# Nanobody variants against a DUF2505 protein

The target is a DUF2505 domain-containing protein from Nocardiaceae.

Target sequence: MPRPIAHSASVPASVDKVHAALVSEQYWKDRVADIGGPGAELVSITAINGTISVVISQSIPEDELPAAVTAFKKGPLVIERSESWGPFGGNRAEGKFGATVEGAPASISGTTLLEGDATSSTLSLSGTTEVKIPLFGSKIESMISEQVLALIDNEHEYTGNWIDKNL

Starting nanobody, numbered sequentially along the chain: QVQLVETGGGLVQPGGSLRLSCTASGFLLLFYNVTWYRQAPGKQRELVAVIRGLSGNTNYTDSVRGRFTISRDNTKNMVYLQMNSLKPEDTAVYYCNVKRNDSWGQGTQVTVSS

The predicted pose of the binder on its target:
Amino acid sequence: MPRPIAHSASVPASVDKVHAALVSEQYWKDRVADIGGPGAELVSITAINGTISVVISQSIPEDELPAAVTAFKKGPLVIERSESWGPFGGNRAEGKFGATVEGAPASISGTTLLEGDATSSTLSLSGTTEVKIPLFGSKIESMISEQVLALIDNEHEYTGNWIDKNL
Amino acid sequence: QVQLVETGGGLVQPGGSLRLSCTASGFLLLFYNVTWYRQAPGKQRELVAVIRGLSGNTNYTDSVRGRFTISRDNTKNMVYLQMNSLKPEDTAVYYCNVKRNDSWGQGTQVTVSS
Repeated sequence: MPRPIAHSASVPASVDKVHAALVSEQYWKDRVADIGGPGAELVSITAINGTISVVISQSIPEDELPAAVTAFKKGPLVIERSESWGPFGGNRAEGKFGATVEGAPASISGTTLLEGDATSSTLSLSGTTEVKIPLFGSKIESMISEQVLALIDNEHEYTGNWIDKNL
Repeated sequence: QVQLVETGGGLVQPGGSLRLSCTASGFLLLFYNVTWYRQAPGKQRELVAVIRGLSGNTNYTDSVRGRFTISRDNTKNMVYLQMNSLKPEDTAVYYCNVKRNDSWGQGTQVTVSS
């Protein structure tokens, strides 16, 4: 059964600046370079009319993986992630997110929400984690959800810092 | 819900060294910003050092910069704090944790005394 995943974080920046960052190609290039890790790539990015669609690949070399992972997965651990954001209006924007693990029956998908005012913003997401392995899926889903939440926390913190420096 | 385990503390003379270790079961520290904190008697818990998830970038509070080194061994799922040139002011219980985890481990006592 798919496991719910939810996250909410405050960003100490005006909501229009947060949206401006999220739909900026430079923000995504900088984020991948600064916090994506050594194997990270910006696979595709499309910024059109105040919207964005991004695909990122994050790779952990096999020699950096714990033995618990390498016992079941040979080669690098490759996570493909997608994020999109719609247009800004009414101090609000909506989006989608997803992630898959190469060579594993694991996926995350859901929706994102940006809302706020002239001084602060809230970035939220809601969705599900699903691992299609009989008998063990719910425990593994919980572990994957926790790892993804850690990445999302880092990225939201990065967003605030990026805005301070660039906008 | 996630427990981190700290080890490596002890009694040491001023100028000495210790290496603390941090590990967790059930999640990979590689993905987390892992922070070492310390709490001296009668004081609030304070940040000491951070290692960022994936990138491995580090940062330190001013009082330990140049003396302490945070590092990570992903194959062992371990984060370390190498503490050199220890001073009596470094005496505290040391904890590791990650953002949004409300559970604290028992910590590891570091005592710097003649």

All structures here are computer models, and every binding outcome is a prediction drawn from them, not a measurement.

## Around the target's Asp153 and Asn154

What happens when the starting nanobody receives p.Asn33Phe + p.Arg100Gly?

The variant is disfavored by the calculation. In the parent sequence, Asn33 in CDR1 hydrogen-bonds to the target's Asn154, and Arg100 in CDR3 forms a salt bridge with the target's Asp153. Neither phenylalanine nor glycine can supply those side-chain bonds. The variant has no reliable modeled pose, so the two swaps cannot be judged separately, and neither is kept.

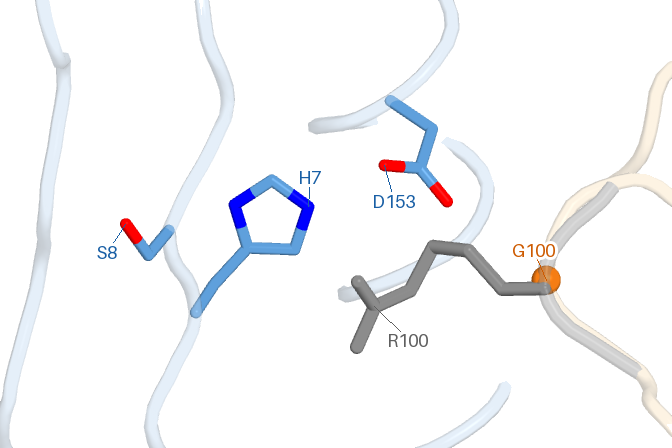
The p.Arg100Gly swap, overlaid on the parent's pose near target Asp153, with the old side chain gray, the new one orange and target residues blue. Throughout, dashed lines are the polar contacts of just the one model drawn; the text counts only contacts that most of the models share.

How does p.Leu30Glu + p.Asn33Leu + p.Ser55Thr fare?

It is predicted to be deleterious, and the starting sequence stays. The binder's Leu30 in CDR1 rests against the target's Ile60, while Ser55 in CDR2 only grazes the target's Asp34, Ile35 and Gly37. A charged glutamate may suit a hydrophobic neighbor poorly, but with three swaps and no dependable pose, that remains a guess.

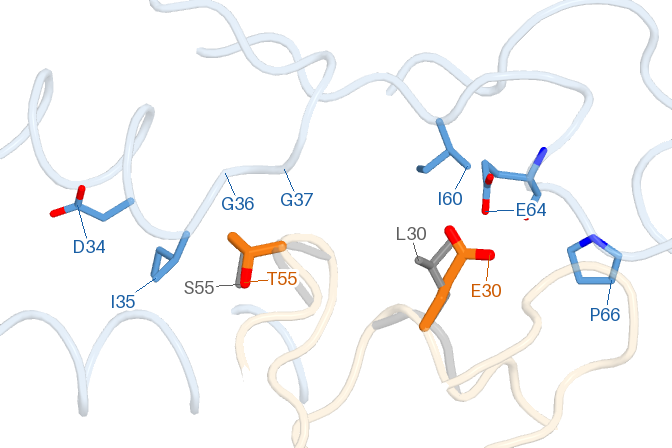
The p.Ser55Thr and p.Leu30Glu swaps, overlaid on the parent's pose beside target Asp34 to Gly37, Ile60, Glu64 and Pro66.

What does p.Asn33Val do on its own?

This swap is predicted to be neutral and is not carried forward. Valine gives up the hydrogen bond to the target's Asn154 but still lies against that residue, and the binder's Leu54 gains contact with the target's Gln58. The hydrogen bond therefore seems replaceable, at least by a compact side chain.

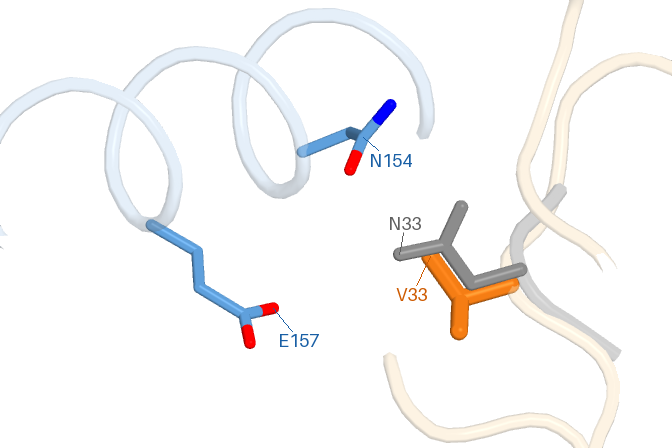
The p.Asn33Val swap beside target Asn154 and Glu157.

What is the effect of p.Gly53Thr in CDR2?

The calculation disfavors it, so glycine stays. The binder's Gly53 makes only faint contact with the target's Ile35 and Asn154, and with threonine there the complex cannot be modeled with confidence. The loop may need the lack of bulk or the backbone freedom that glycine offers.

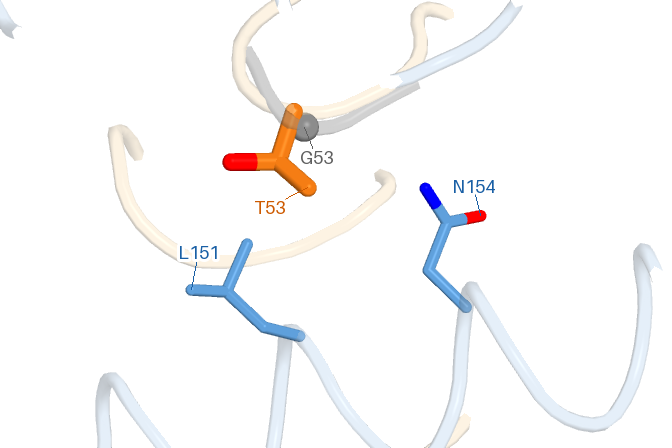
The p.Gly53Thr swap near target Leu151 and Asn154.

## The target's Asp34 to Gly37 stretch and its neighbors

How does p.Phe31Ile + p.Ser55Gln compare with the parent sequence?

The predicted effect is neutral, and neither swap is retained. Phe31 in CDR1 sits against the target's Ile60, Gln147 and Leu151. Isoleucine keeps the last two, trades Ile60 for Ala150 and makes a backbone hydrogen bond to the target's Asn154.

The binder's longer Gln55 reaches the target's Asp34, Ile35 and Gly37, hydrogen-bonding to the Gly37 backbone. Gains and losses may cancel here, since the added contacts bring no net predicted benefit.

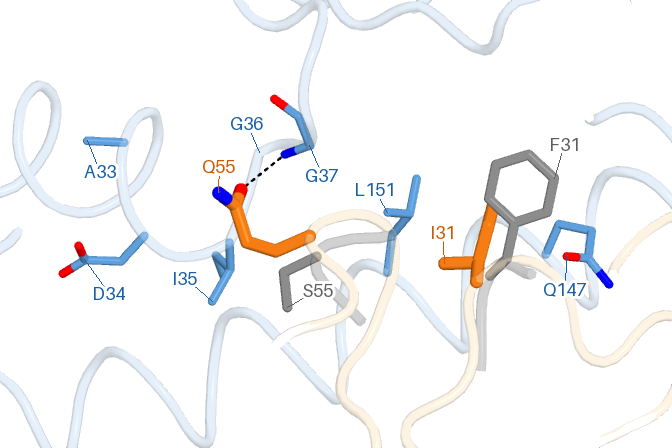
The p.Phe31Ile and p.Ser55Gln swaps with target Ala33 to Gly37, Gln147 and Leu151.

What comes of p.Ser55His + p.Arg100Tyr?

The pair is predicted to be deleterious and is dropped. Histidine puts a ring where the binder's serine hardly meets the target, and tyrosine removes the positive charge that pairs with the target's Asp153. No convincing pose emerges to show which change matters.

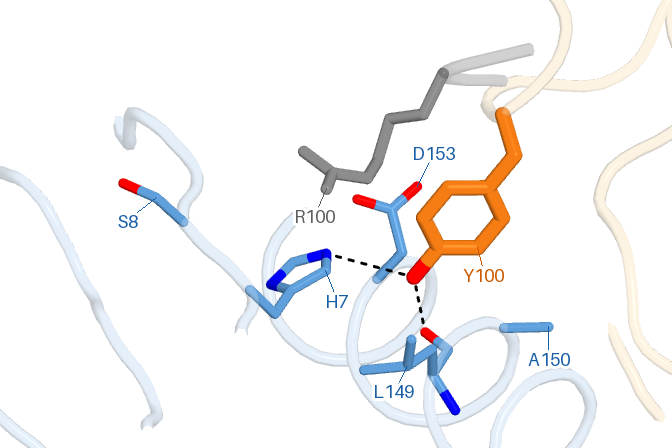
The p.Arg100Tyr swap near target Leu149, Ala150 and Asp153.

And what of p.Arg52Lys + p.Ser55His?

This variant is strongly favored by the calculation and becomes the parent sequence. Arg52 in CDR2 only brushes the target's Ile35, Asn154 and Glu157, whereas Lys52 forms a salt bridge with Glu157. The binder's His55 settles against the target's Ile35.

CDR1 also engages further: Leu28 meets the target's Ala68 and Met143, and Phe31 makes a backbone hydrogen bond to the target's Gln147. The binder's Arg100 loses its hold on the target's Asp153. The charge is unchanged at position 52, so its placement may be what matters, although the credit belongs to the pair of swaps.

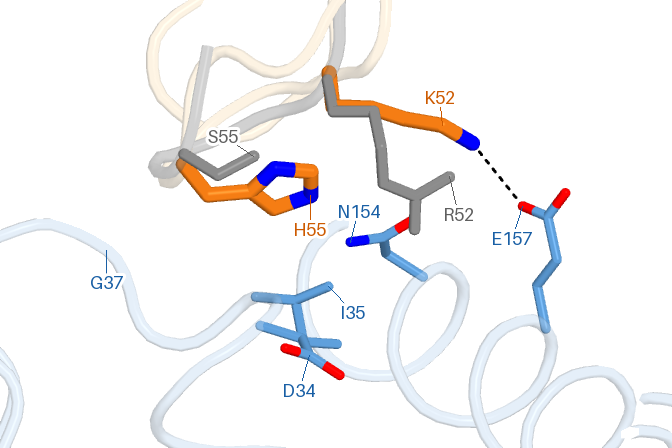
The p.Ser55His and p.Arg52Lys swaps with target Asp34, Ile35, Gly37, Asn154 and Glu157.

Where does p.Leu30Ile + p.His55Ser lead?

It is disfavored by the calculation, so Leu30 and His55 remain. The binder's Ile30 touches the target's Ile60 just as leucine does, but Ser55 loses the contact with the target's Ile35. The CDR1 contacts just gained with the target's Ala68, Met143 and Gln147 also disappear, while others form, including one to the target's Glu64. This fits a useful role for His55 alongside Lys52, though Ile30 could share the blame.

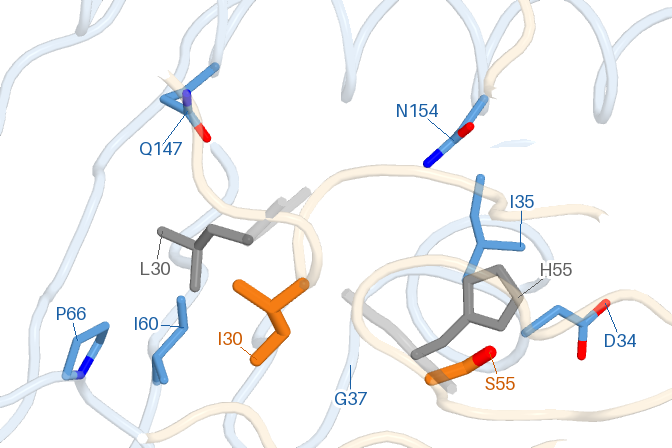
The p.His55Ser and p.Leu30Ile swaps with target Asp34, Ile35, Gly37, Ile60, Pro66 and Gln147.

## Along the target's helix from Glu146 to Glu157

What does p.Asn33Arg do to this parent sequence?

The swap is predicted to be deleterious and is not adopted here. Arginine exchanges the hydrogen bond to the target's Asn154 for a salt bridge with the target's Glu157, which the binder's Lys52 already engages in the parent. Some packing is gained nearby, but the binder's Phe31 loses contact with the target's Ile79, and its Lys99 no longer lies against the target's Asp153. These shifts do not clearly explain the result.

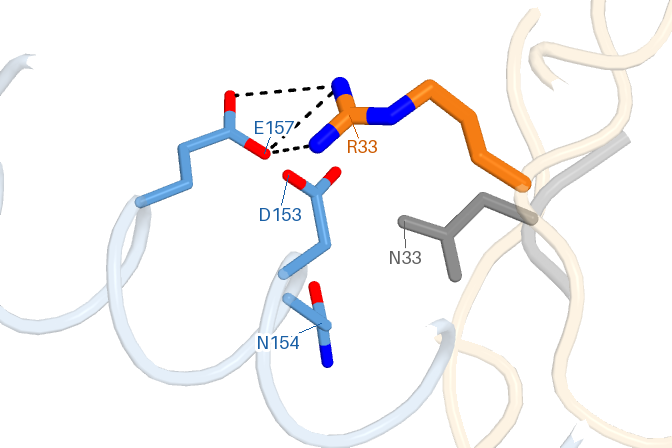
The p.Asn33Arg swap beside target Asp153, Asn154 and Glu157.

How is p.Leu29Asp + p.Leu30Ile + p.Arg100Leu judged?

The calculation strongly disfavors it, and the parent sequence stands. In the parent, the binder's Leu29 skims the target's Gln147, Leu30 meets the target's Ile60, and Arg100 now pairs with the target's Glu146. Adding a negative charge and removing a positive one could be costly next to an acidic helix, but there is no trustworthy pose to confirm it.

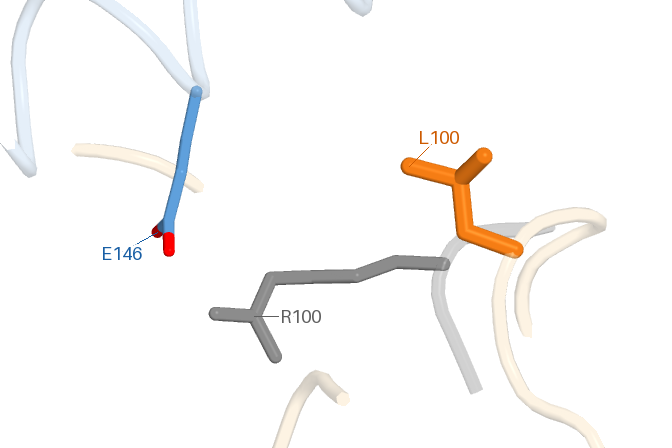
The p.Arg100Leu swap, overlaid on the parent's pose beside target Glu146.

What follows from p.Tyr32Gln in CDR1?

This swap is predicted to be beneficial and joins the parent sequence. Tyrosine lies against the target's Ala150, whereas glutamine hydrogen-bonds to the backbone of the target's Glu146. The binder's Arg100 now contacts the target's Leu149 and Ala150 and regains its salt bridge with Asp153, while the binder's Lys99 lets go of that aspartate. A slimmer polar side chain may both satisfy the helix backbone and leave room for CDR3.

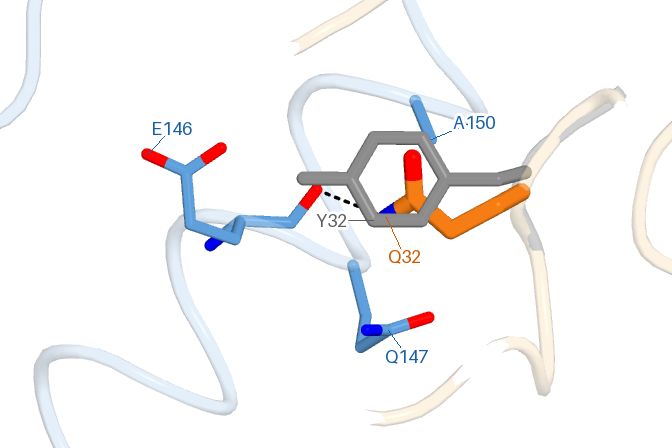
The p.Tyr32Gln swap beside target Glu146, Gln147 and Ala150.

## The target's Ile60 patch and the adjoining helix

What is the outcome of p.Leu54Met + p.His55Trp + p.Arg100Gln?

The variant is disfavored by the calculation and set aside. Leu54 in CDR2 nestles among the target's Gln58, Ile60 and Leu151, but methionine keeps only Ile60 and reaches toward Glu64. The binder's Trp55 leaves the target's Ile35 and spreads across Gly36, Gly37, Pro38, Gln58 and Ile60.

The binder's Gln100 trades the salt bridge with the target's Asp153 for a hydrogen bond to the target's Glu146 backbone. The bulky tryptophan may crowd position 54 out of its site, but no swap is isolated.

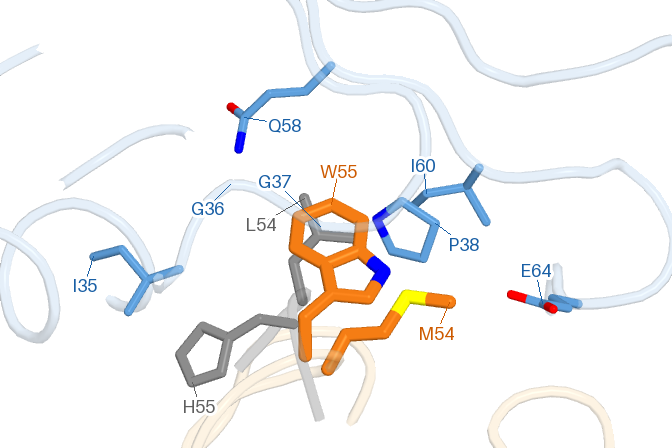
The p.His55Trp and p.Leu54Met swaps with target Ile35 to Pro38, Gln58, Ile60 and Glu64.

How does p.Gln32Tyr + p.Asn33His turn out?

It is predicted to be strongly deleterious, and neither swap is kept. It replaces the binder residues that hydrogen-bond to the target's Glu146 backbone and Asn154, and no credible pose is found. An earlier parent differs from this variant only by having Asn33 and does adopt a pose, which points to histidine as a poor fit at that position.

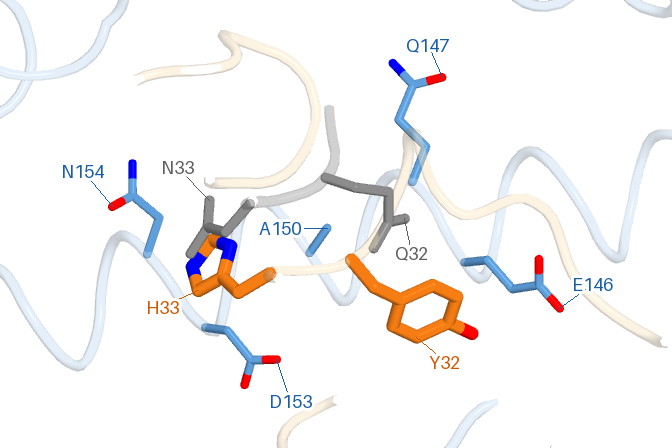
The p.Gln32Tyr and p.Asn33His swaps near target Glu146, Gln147, Ala150, Asp153 and Asn154.

What happens with p.Gly53Ser?

The swap is heavily disfavored by the calculation, so Gly53 stays. Serine gains a hydrogen bond to the target's Asn154. However, the binder's Leu28 loses the target's Met143, and its Phe31 and Gln32 lose their hydrogen bonds to the target's Gln147 and Glu146. Together with the threonine result, this suggests that even a small side chain here disturbs how the neighboring loops sit.

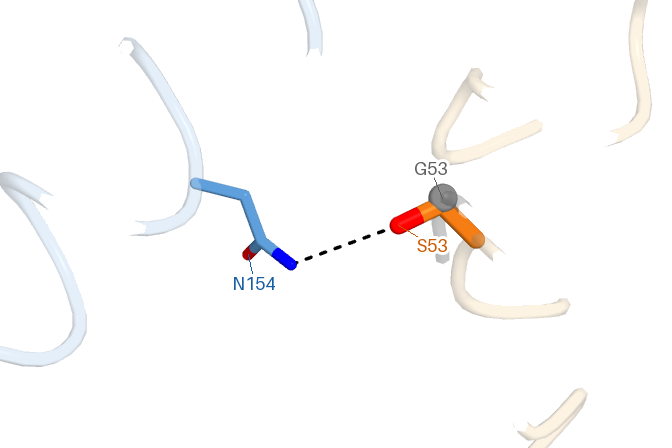
The p.Gly53Ser swap beside target Asn154.

What does p.Asn33Arg + p.Leu54Ile + p.Arg100Gln bring?

The combination is predicted to be beneficial, and all three swaps are carried forward. The binder's Ile54 keeps leucine's contacts with the target's Gln58, Ile60 and Leu151 and adds Gly36. Arg33 forms a salt bridge with the target's Glu157, and Gln100 leaves the target's Asp153 to bond with the Glu146 backbone. In CDR1, Phe27 gains contact with the target's Glu146, and Leu30 with the target's Pro66 and Gln147.

Arg33 and Gln100 each appear in a disfavored variant earlier, so their value seems to depend on their surroundings. Ile54 is never tested alone and cannot claim the gain.

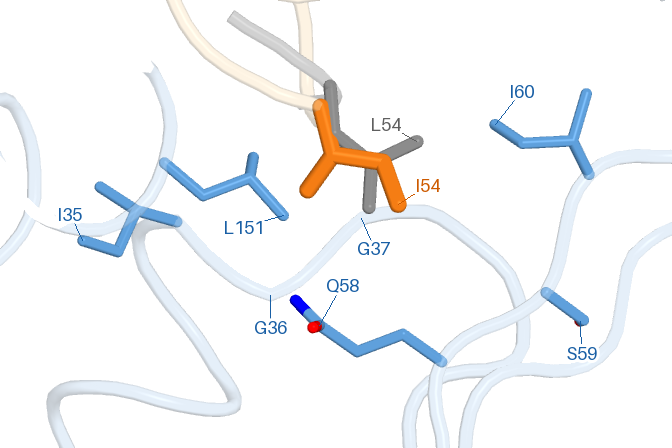
The p.Leu54Ile swap with target Ile35 to Gly37, Gln58, Ile60 and Leu151.

## The interface as a whole

Which design comes out best overall?

The calculation strongly favors the last variant over the start, and its interface is modeled with confidence. It carries p.Tyr32Gln + p.Asn33Arg + p.Arg52Lys + p.Leu54Ile + p.Ser55His + p.Arg100Gln.

Final nanobody: QVQLVETGGGLVQPGGSLRLSCTASGFLLLFQRVTWYRQAPGKQRELVAVIKGIHGNTNYTDSVRGRFTISRDNTKNMVYLQMNSLKPEDTAVYYCNVKQNDSWGQGTQVTVSS

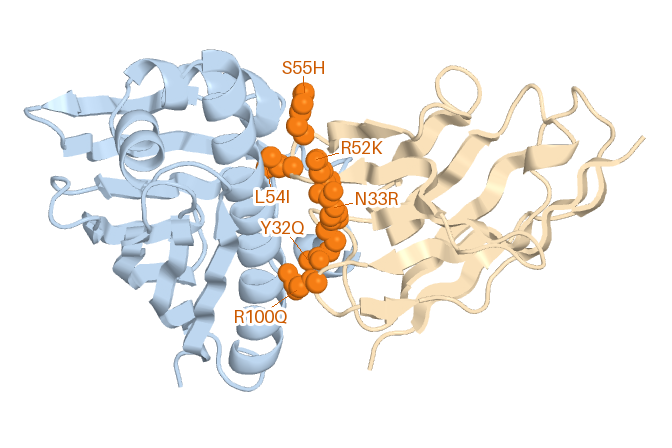
The final complex, with the target pale blue, the binder pale orange and side chains that differ from the start as orange spheres.

What does this target want from a binder?

The predictions favor hydrophobic side chains at binder positions 28, 30, 31 and 54, covering the target's Ile60, Pro66, Ala68, Met143 and Leu151, with CDR1 backbone bonds to the target's Gln147. The target's acidic helix calls for polar partners: Lys52 at Glu157, Lys99 at Asp153 and Gln32 at the Glu146 backbone. His55 suits the target's Ile35 and Gly37 when paired with Lys52. Arg33 and Gln100 are favored only in the combination that includes Ile54.

The predictions argue against replacing the binder's Gly53 with serine or threonine, and against histidine at position 33. More tentatively, because the swaps come in groups, they disfavor acidic residues at 29 or 30, tryptophan at 55, and glycine, tyrosine or leucine at 100. A new hydrogen bond or salt bridge is no guarantee of better predicted binding, especially when contacts elsewhere are lost.